# Fitting a nanobody to a Flavobacterium helix-turn-helix protein

A lysine on one of the target's helices stands out at this site: the starting nanobody meets it with a salt bridge, hydrogen bonds and nonpolar packing all at once. The target is an HTH cro/C1-type domain-containing protein from Flavobacterium. Every structure and binding outcome here is predicted by computer, and none is measured.

Target sequence: MEKSKEELDKEILLVAEKIKALRVKAGYTSYETFAFTNDINRVQYYRIEKGQNITLKTLIKVLKIHNLTLEEFFKDLQSY

Starting nanobody: QVQLVESGGGLVQAGGSLRLSCAASGSDISIVLAGWYRQAPGKQREVVATSIGDEGTTYADSVKGRFTISRDNDKNTVDLQMNNLKPEDTADYYCRALLLSEDTRFSSYWGQGTQVTVSS

Predicted structure:
Amino acid sequence: MEKSKEELDKEILLVAEKIKALRVKAGYTSYETFAFTNDINRVQYYRIEKGQNITLKTLIKVLKIHNLTLEEFFKDLQSY
Amino acid sequence: QVQLVESGGGLVQAGGSLRLSCAASGSDISIVLAGWYRQAPGKQREVVATSIGDEGTTYADSVKGRFTISRDNDKNTVDLQMNNLKPEDTADYYCRALLLSEDTRFSSYWGQGTQVTVSS
């Protein structure tokens, strides 16, 4: 089913917010500290959390930091 | 077990205001996405407002300028302030949220609903 640009941007924003939630749950209130600790470029990581459209490779890298698979990250796929 | 509990519904005259509140119960949870939905008798459930992060707020056209969704992540609540209510706003209102639990699992939940009746 074809989706509008607005719907696609909303889904990407949801991915970004889930990534941010994982960082906060892990005890990092600062995205800079998280990026430094995990050897990620600070500006790149900020953009990831702000809804940049990222590659699957980048997503998998971030999820491995949190010990999550793609399946676990997307387990509750539901329309909003 | 996680539950979403709505409150704040009731009977109000047209032009009035109500504030709905949705509390997420559970140990060490985070709200990632939240929304308010409504269902009027004989109609399909429709989205009223959604909140994703700080800037991802959307509203149905019929409520823009009258309703405001807000979140308090410290209290794990999602509120809907409804101003200038109209009879067509009469419906059961439902909270829905995507939560991140302590064990790093994402799960989506519905509340049981709260009735709003707007008399003319």

That lysine is the target's K25. Numbering runs sequentially along each chain, with no antibody scheme. All substitutions are in the binder, and each variant is built on and compared with the best design so far.

## Variant 1

Q: With T50->E/G53->K/L98->Y, is the binder predicted to hold the target more firmly?

A: No, far less firmly. In CDR2, T50 hydrogen-bonds to the target's K10 and G53 grazes its E17, while L98 in CDR3 rests on its K18. The new charges look complementary, but no reliable pose emerges to show what goes wrong.

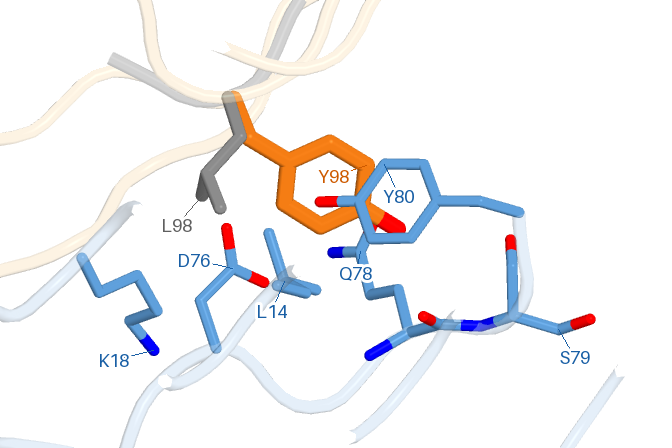
L98->Y is overlaid on the earlier pose near L14, K18 and Y80, with the old side chain gray, the new one orange and target residues blue. These views use one predicted model apiece and draw its polar contacts as dashes; the text follows the consensus of the predictions, so the two can differ.

## Variant 2

Q: Does G53->R/S101->R bring stronger predicted binding?

A: No, it weakens sharply, and the model cannot place the binder confidently. G53 lies by the target's E17, and S101 in CDR3 by its K25. Arginine may be too bulky for the first spot or repelled at the second.

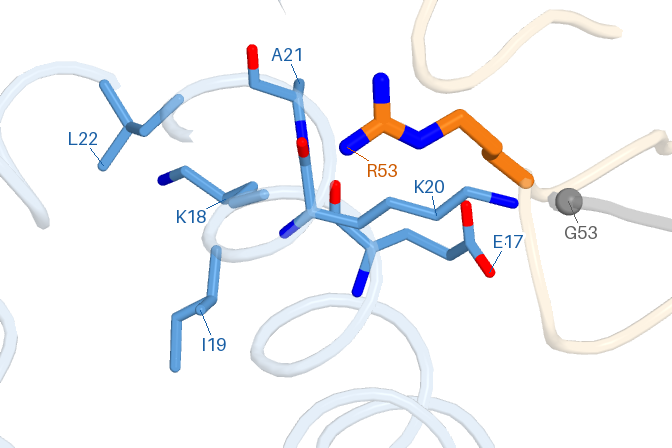
G53->R is overlaid on the earlier pose near the target's E17, K18 and A21.

## Variant 3

Q: Is S30->I/L33->F/E55->R/T104->D predicted to outperform the best design so far?

A: Yes, and all four substitutions carry forward. In CDR1, I30 trades a hydrogen bond to the target's K25 for packing against A21, V24 and K25, while F33 keeps the target's Y80 but leaves L14.

In CDR2, E55 has no steady partner, whereas R55 lies against the target's L13, salt-bridges E17 and hydrogen-bonds to the E49 backbone, despite the nearby positive K50. In CDR3, D104 turns a marginal contact into a salt bridge with K25. The binder's S101 and E102 gain backbone hydrogen bonds to that lysine as D28 loses one. Better charge pairing plausibly helps, though no substitution is tested alone.

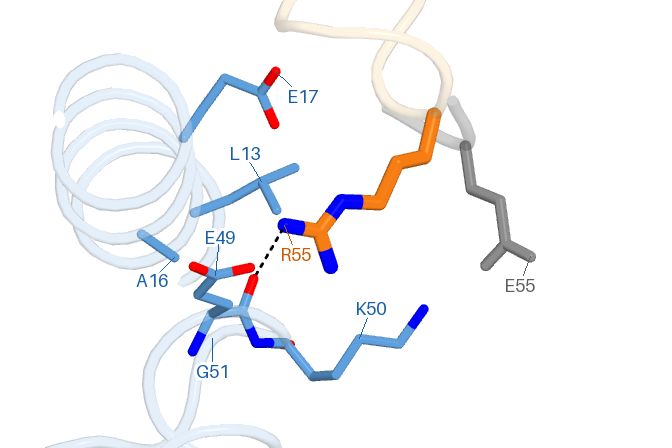
E55->R is shown with the target's L13, E17, E49 and K50.

## Variant 4

Q: Should R96->Y/D104->I count as a predicted gain in binding?

A: No, it is a large loss, with no dependable pose. R96 in CDR3 hydrogen-bonds to the target's Q78 and lies against Y80, and D104 pairs with its K25. Isoleucine cannot form that salt bridge, and tyrosine may not replace arginine's flexible reach.

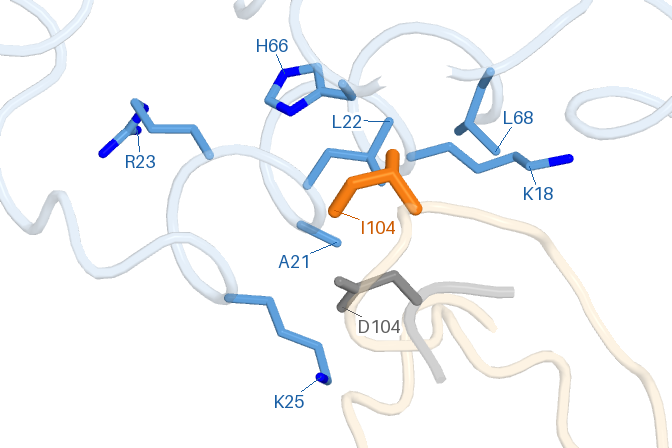
D104->I is overlaid on the earlier pose near the target's L22, K25 and L68.

## Variant 5

Q: Would G53->S/L100->F/F106->K give a firmer predicted grip?

A: No, a far looser one, and the pose is uncertain. Besides altering the glycine by E17, this changes two CDR3 residues: L100, on the target's A21, L22 and K25, and F106, on its K18, L22 and F73. That largely nonpolar patch probably resists extra bulk, a positive charge, or both.

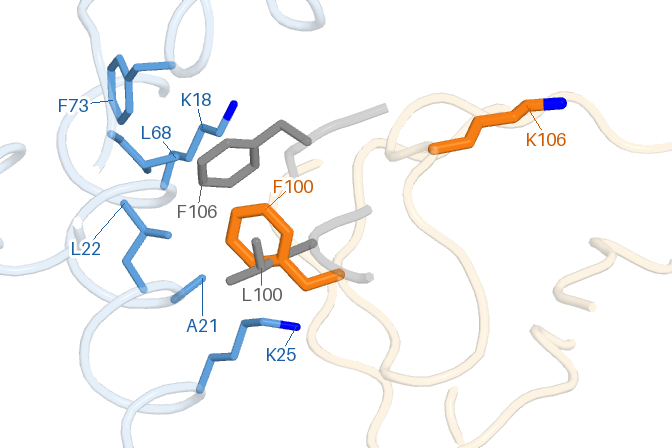
L100->F/F106->K is shown with the target's K18, L22, K25 and F73.

## Variant 6

Q: Does V32->R/R55->E/L100->D/S108->D strengthen modelled binding?

A: No, it falls steeply, leaving no trustworthy pose. V32 in CDR1 sits against the target's E17 and K18, and the backbone of S108 in CDR3 bonds to its D76. The variant puts acids where the binder faces E17, D76 and the nonpolar L22, so several mismatches may add up.

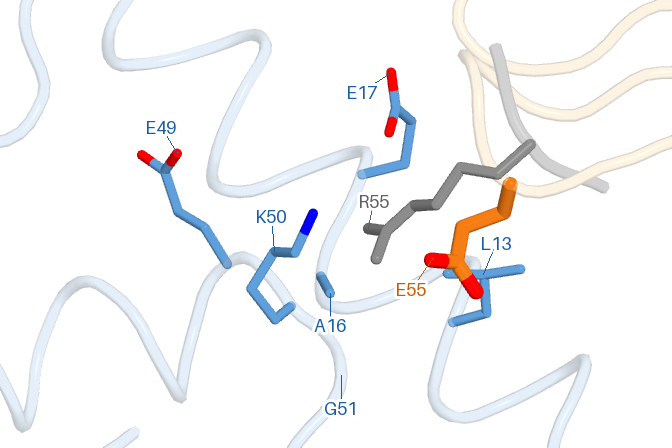
R55->E is overlaid on the earlier pose near the target's E17, E49 and K50.

## Variant 7

Q: Is F33->I/R55->K/L98->I/S107->M expected to beat the best design so far?

A: No, it does far worse. I33 shifts from the target's Y80 to L14, I98 shifts from K18 to L14 and D76, and M107 in CDR3 only brushes D76, as serine does. K55 loses arginine's contacts with L13, E17 and E49 yet stays near K50, suggesting that charge alone is insufficient here. A new salt bridge from the binder's D54 to the target's K20 does not compensate.

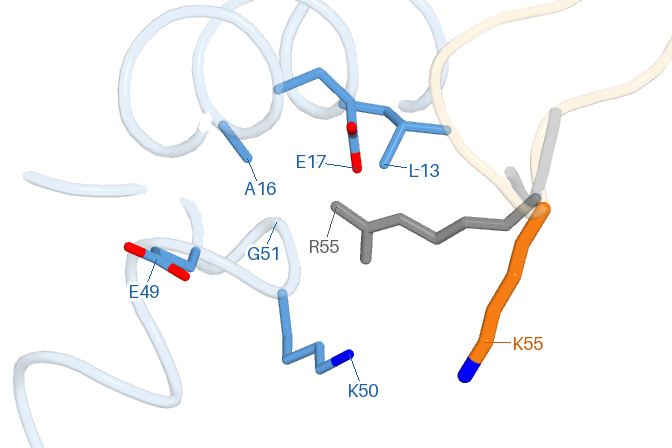
R55->K is shown with the target's L13, E17, E49 and K50.

## Variant 8

Q: Is V32->R/S107->R a predicted gain-of-binding variant?

A: No, it loses heavily and finds no convincing pose. Both arginines replace small residues near target acids, E17 and D76. But V32 also touches the target's K18, so crowding or repulsion may outweigh any attraction.

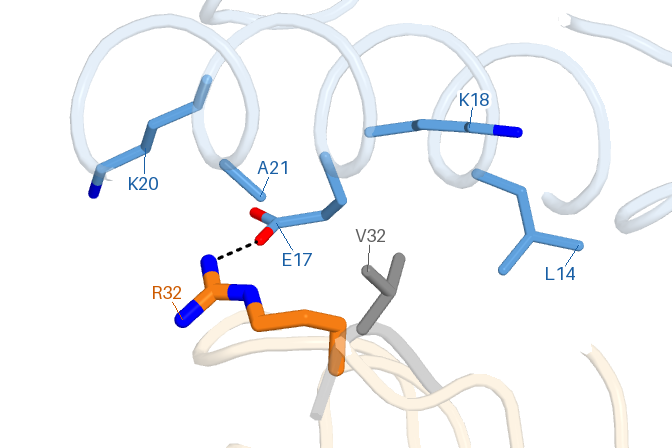
V32->R is shown with the target's L14, E17 and K18.

## Variant 9

Q: With F33->L/L100->G/R105->T, is a firmer hold predicted?

A: No, a weaker one. L33 touches the target's L14 and E17 as well as Y80. However, G100 abandons A21, L22 and K25, and T105 in CDR3 drops a salt bridge to the target's E72. The binder's D28 also loses its bridge to K25, and I30 loses some packing. These losses seem to outweigh new hydrogen bonds to K10 and S79.

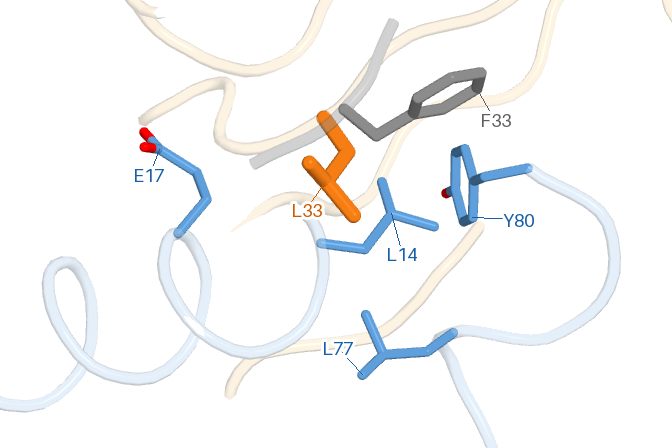
F33->L is shown with the target's L14, E17 and Y80.

## Variant 10

Q: Does L98->D/R105->W/S107->R lead to stronger computed binding?

A: No, it weakens. D98 swaps packing on the target's K18 for a hydrogen bond to Y80, and W105 swaps the E72 salt bridge for packing on E72 and K75. R107 only skims D76. The replacement contacts appear to be worth less than the originals.

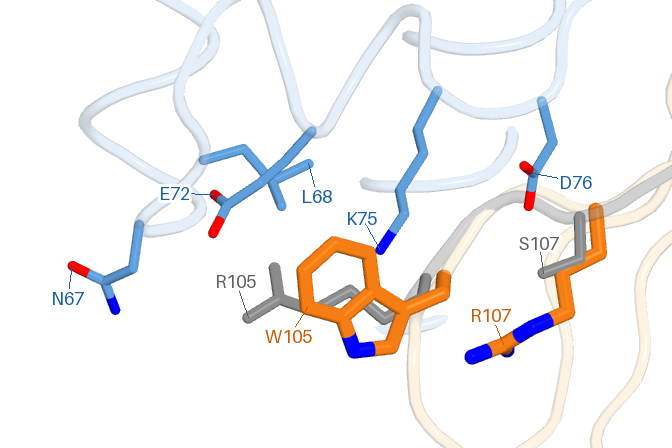
R105->W/S107->R is shown with the target's E72, K75 and D76.

## Variant 11

Q: Is R55->K/R96->E/S108->N predicted to outperform the best design so far?

A: No, it underperforms. K55 keeps none of arginine's contacts around the target's E17, E96 lets go of Q78 and Y80, and N108 loses the backbone hydrogen bond to D76. The binder's F33 also leaves Y80. Loosening both CDR2 and the hold on the target's tail probably explains the decline.

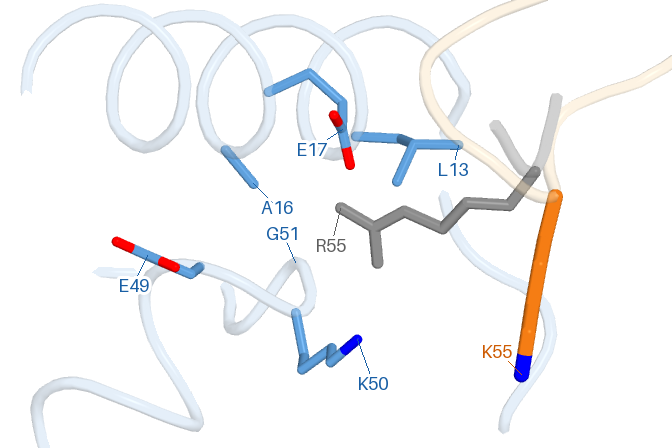
R55->K is shown near the target's E17, E49 and K50.

## Variant 12

Q: Should F33->I/F106->W/S108->V be called a predicted gain?

A: No, it is a major loss, without a credible pose. Tryptophan may overfill F106's place among the target's K18, L22 and F73. The branched I33 and V108 could also disturb contacts with its Y80 and D76.

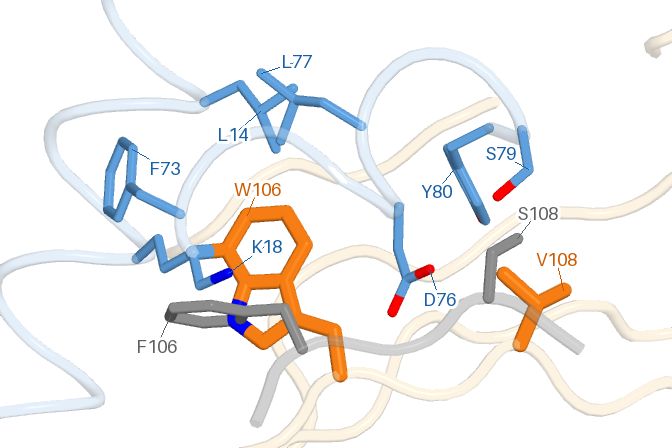
F106->W/S108->V is shown with the target's K18, F73 and D76.

## Variant 13

Q: Would S101->T/S107->G make the predicted hold firmer?

A: Yes, and both substitutions carry forward. T101 keeps serine's backbone hydrogen bond to the target's K25, while G107 gives up a faint contact with D76. The contacts do not explain the gain, though CDR3 may adopt its bound shape more easily.

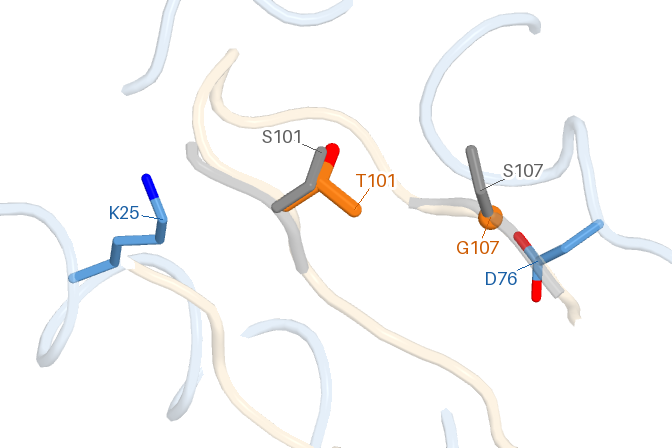
S101->T/S107->G is shown with the target's K25 and D76.

## Variant 14

Q: Does F33->L/L100->F/D104->G improve predicted binding?

A: No, it drops sharply, and no pose is reliable. L33 shrinks the side chain facing the target's Y80, F100 enlarges the one on A21 and L22, and G104 removes an acid paired with K25. Disruption around that lysine is a plausible cause.

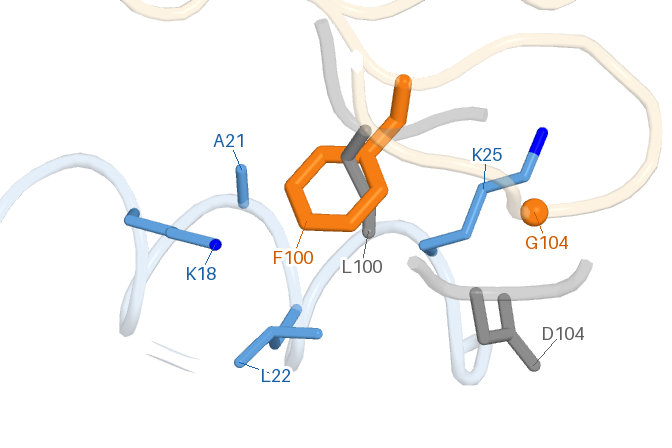
L100->F/D104->G is shown with the target's A21, L22 and K25.

## Variant 15

Q: Is F33->Q/I52->V/L98->I/F106->Y expected to surpass the best design so far?

A: No, it falls far short, with no secure pose. I52 in CDR2 covers the target's K10, L14 and E17, and L98 now touches its L14, K18, D76 and Y80. Valine shortens one and isoleucine reshapes the other, while Q33 and Y106 add polarity against Y80 and F73. Even modest changes may together spoil close packing.

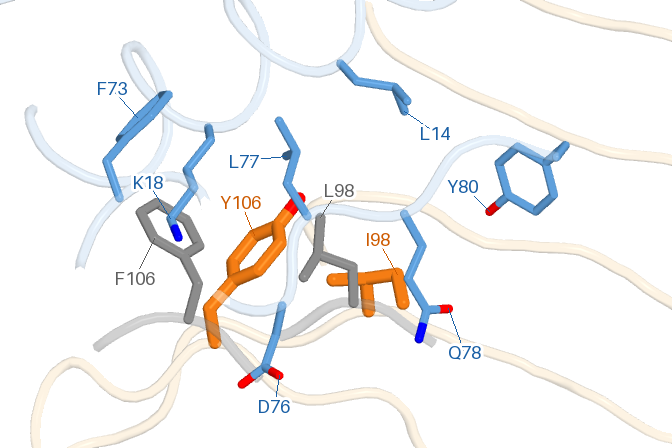
F106->Y/L98->I is shown with the target's L14, K18, F73 and Y80.

## Variant 16

Q: Does G53->Q/E102->A/D104->Q count as a modelled gain in binding?

A: No, it is a large loss. Q53, like glycine, scarcely reaches the target's E17. A102 loses the backbone hydrogen bond to its K25, and neutral Q104 loses the salt bridge. The binder's T101 and R105 also lose their bonds to K25 and E72, suggesting that the two acids help position this stretch of CDR3.

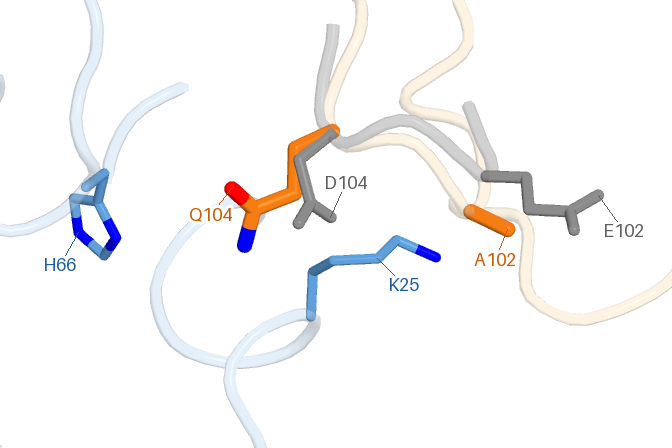
D104->Q/E102->A is shown with the target's K25 and H66.

## Variant 17

Q: With T57->I/T58->E/L99->I, is the binder predicted to hold on more firmly?

A: Yes, and all three substitutions are kept. In CDR2, T58 only grazes the target's K10, whereas E58 lies against it and forms a salt bridge. Positions 57 and 99 make no steady target contact before or after. The bridge is the likeliest explanation, though indirect help from the isoleucines remains possible.

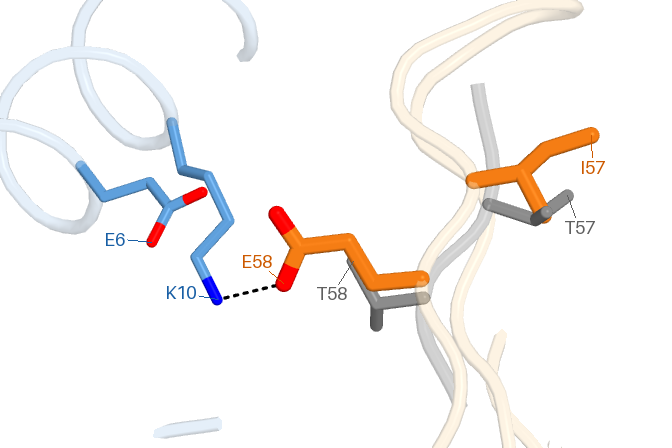
T58->E/T57->I is shown with the target's E6 and K10.

## What the target wants

The best design overall is variant 17, which also carries the substitutions of variants 3 and 13. It has a confidently modelled interface and is predicted to bind far better than the start.

Final nanobody: QVQLVESGGGLVQAGGSLRLSCAASGSDIIIVFAGWYRQAPGKQREVVATSIGDRGIEYADSVKGRFTISRDNDKNTVDLQMNNLKPEDTADYYCRALILTEDDRFGSYWGQGTQVTVSS

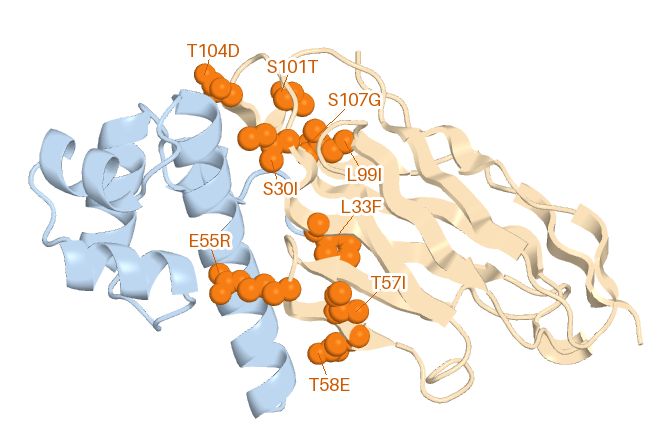
The final complex shows the target in pale blue and the binder in pale orange, with side chains that differ from the start as orange spheres.

The predictions favor a nonpolar center edged with paired charges. The target's K25 takes the binder's acidic D28 and D104, plus backbone hydrogen bonds from positions 101 and 102. E58 pairs with the target's K10, while arginines at 55, 96 and 105 meet its E17, Q78 and E72.

Between these, the binder's I30, V32, I52, L98, L100 and F106 cover the helix face from K10 to K25, with F106 also reaching F73 and F33 resting on Y80. Glycine at 53 and 107 suits the best design.

Because substitutions come in groups, the cautions are inferences. The predictions disfavor charged or resized side chains at 32, 100 and 106, lysine in place of R55, larger residues at 53, and loss of the charges at 96, 104 and 105.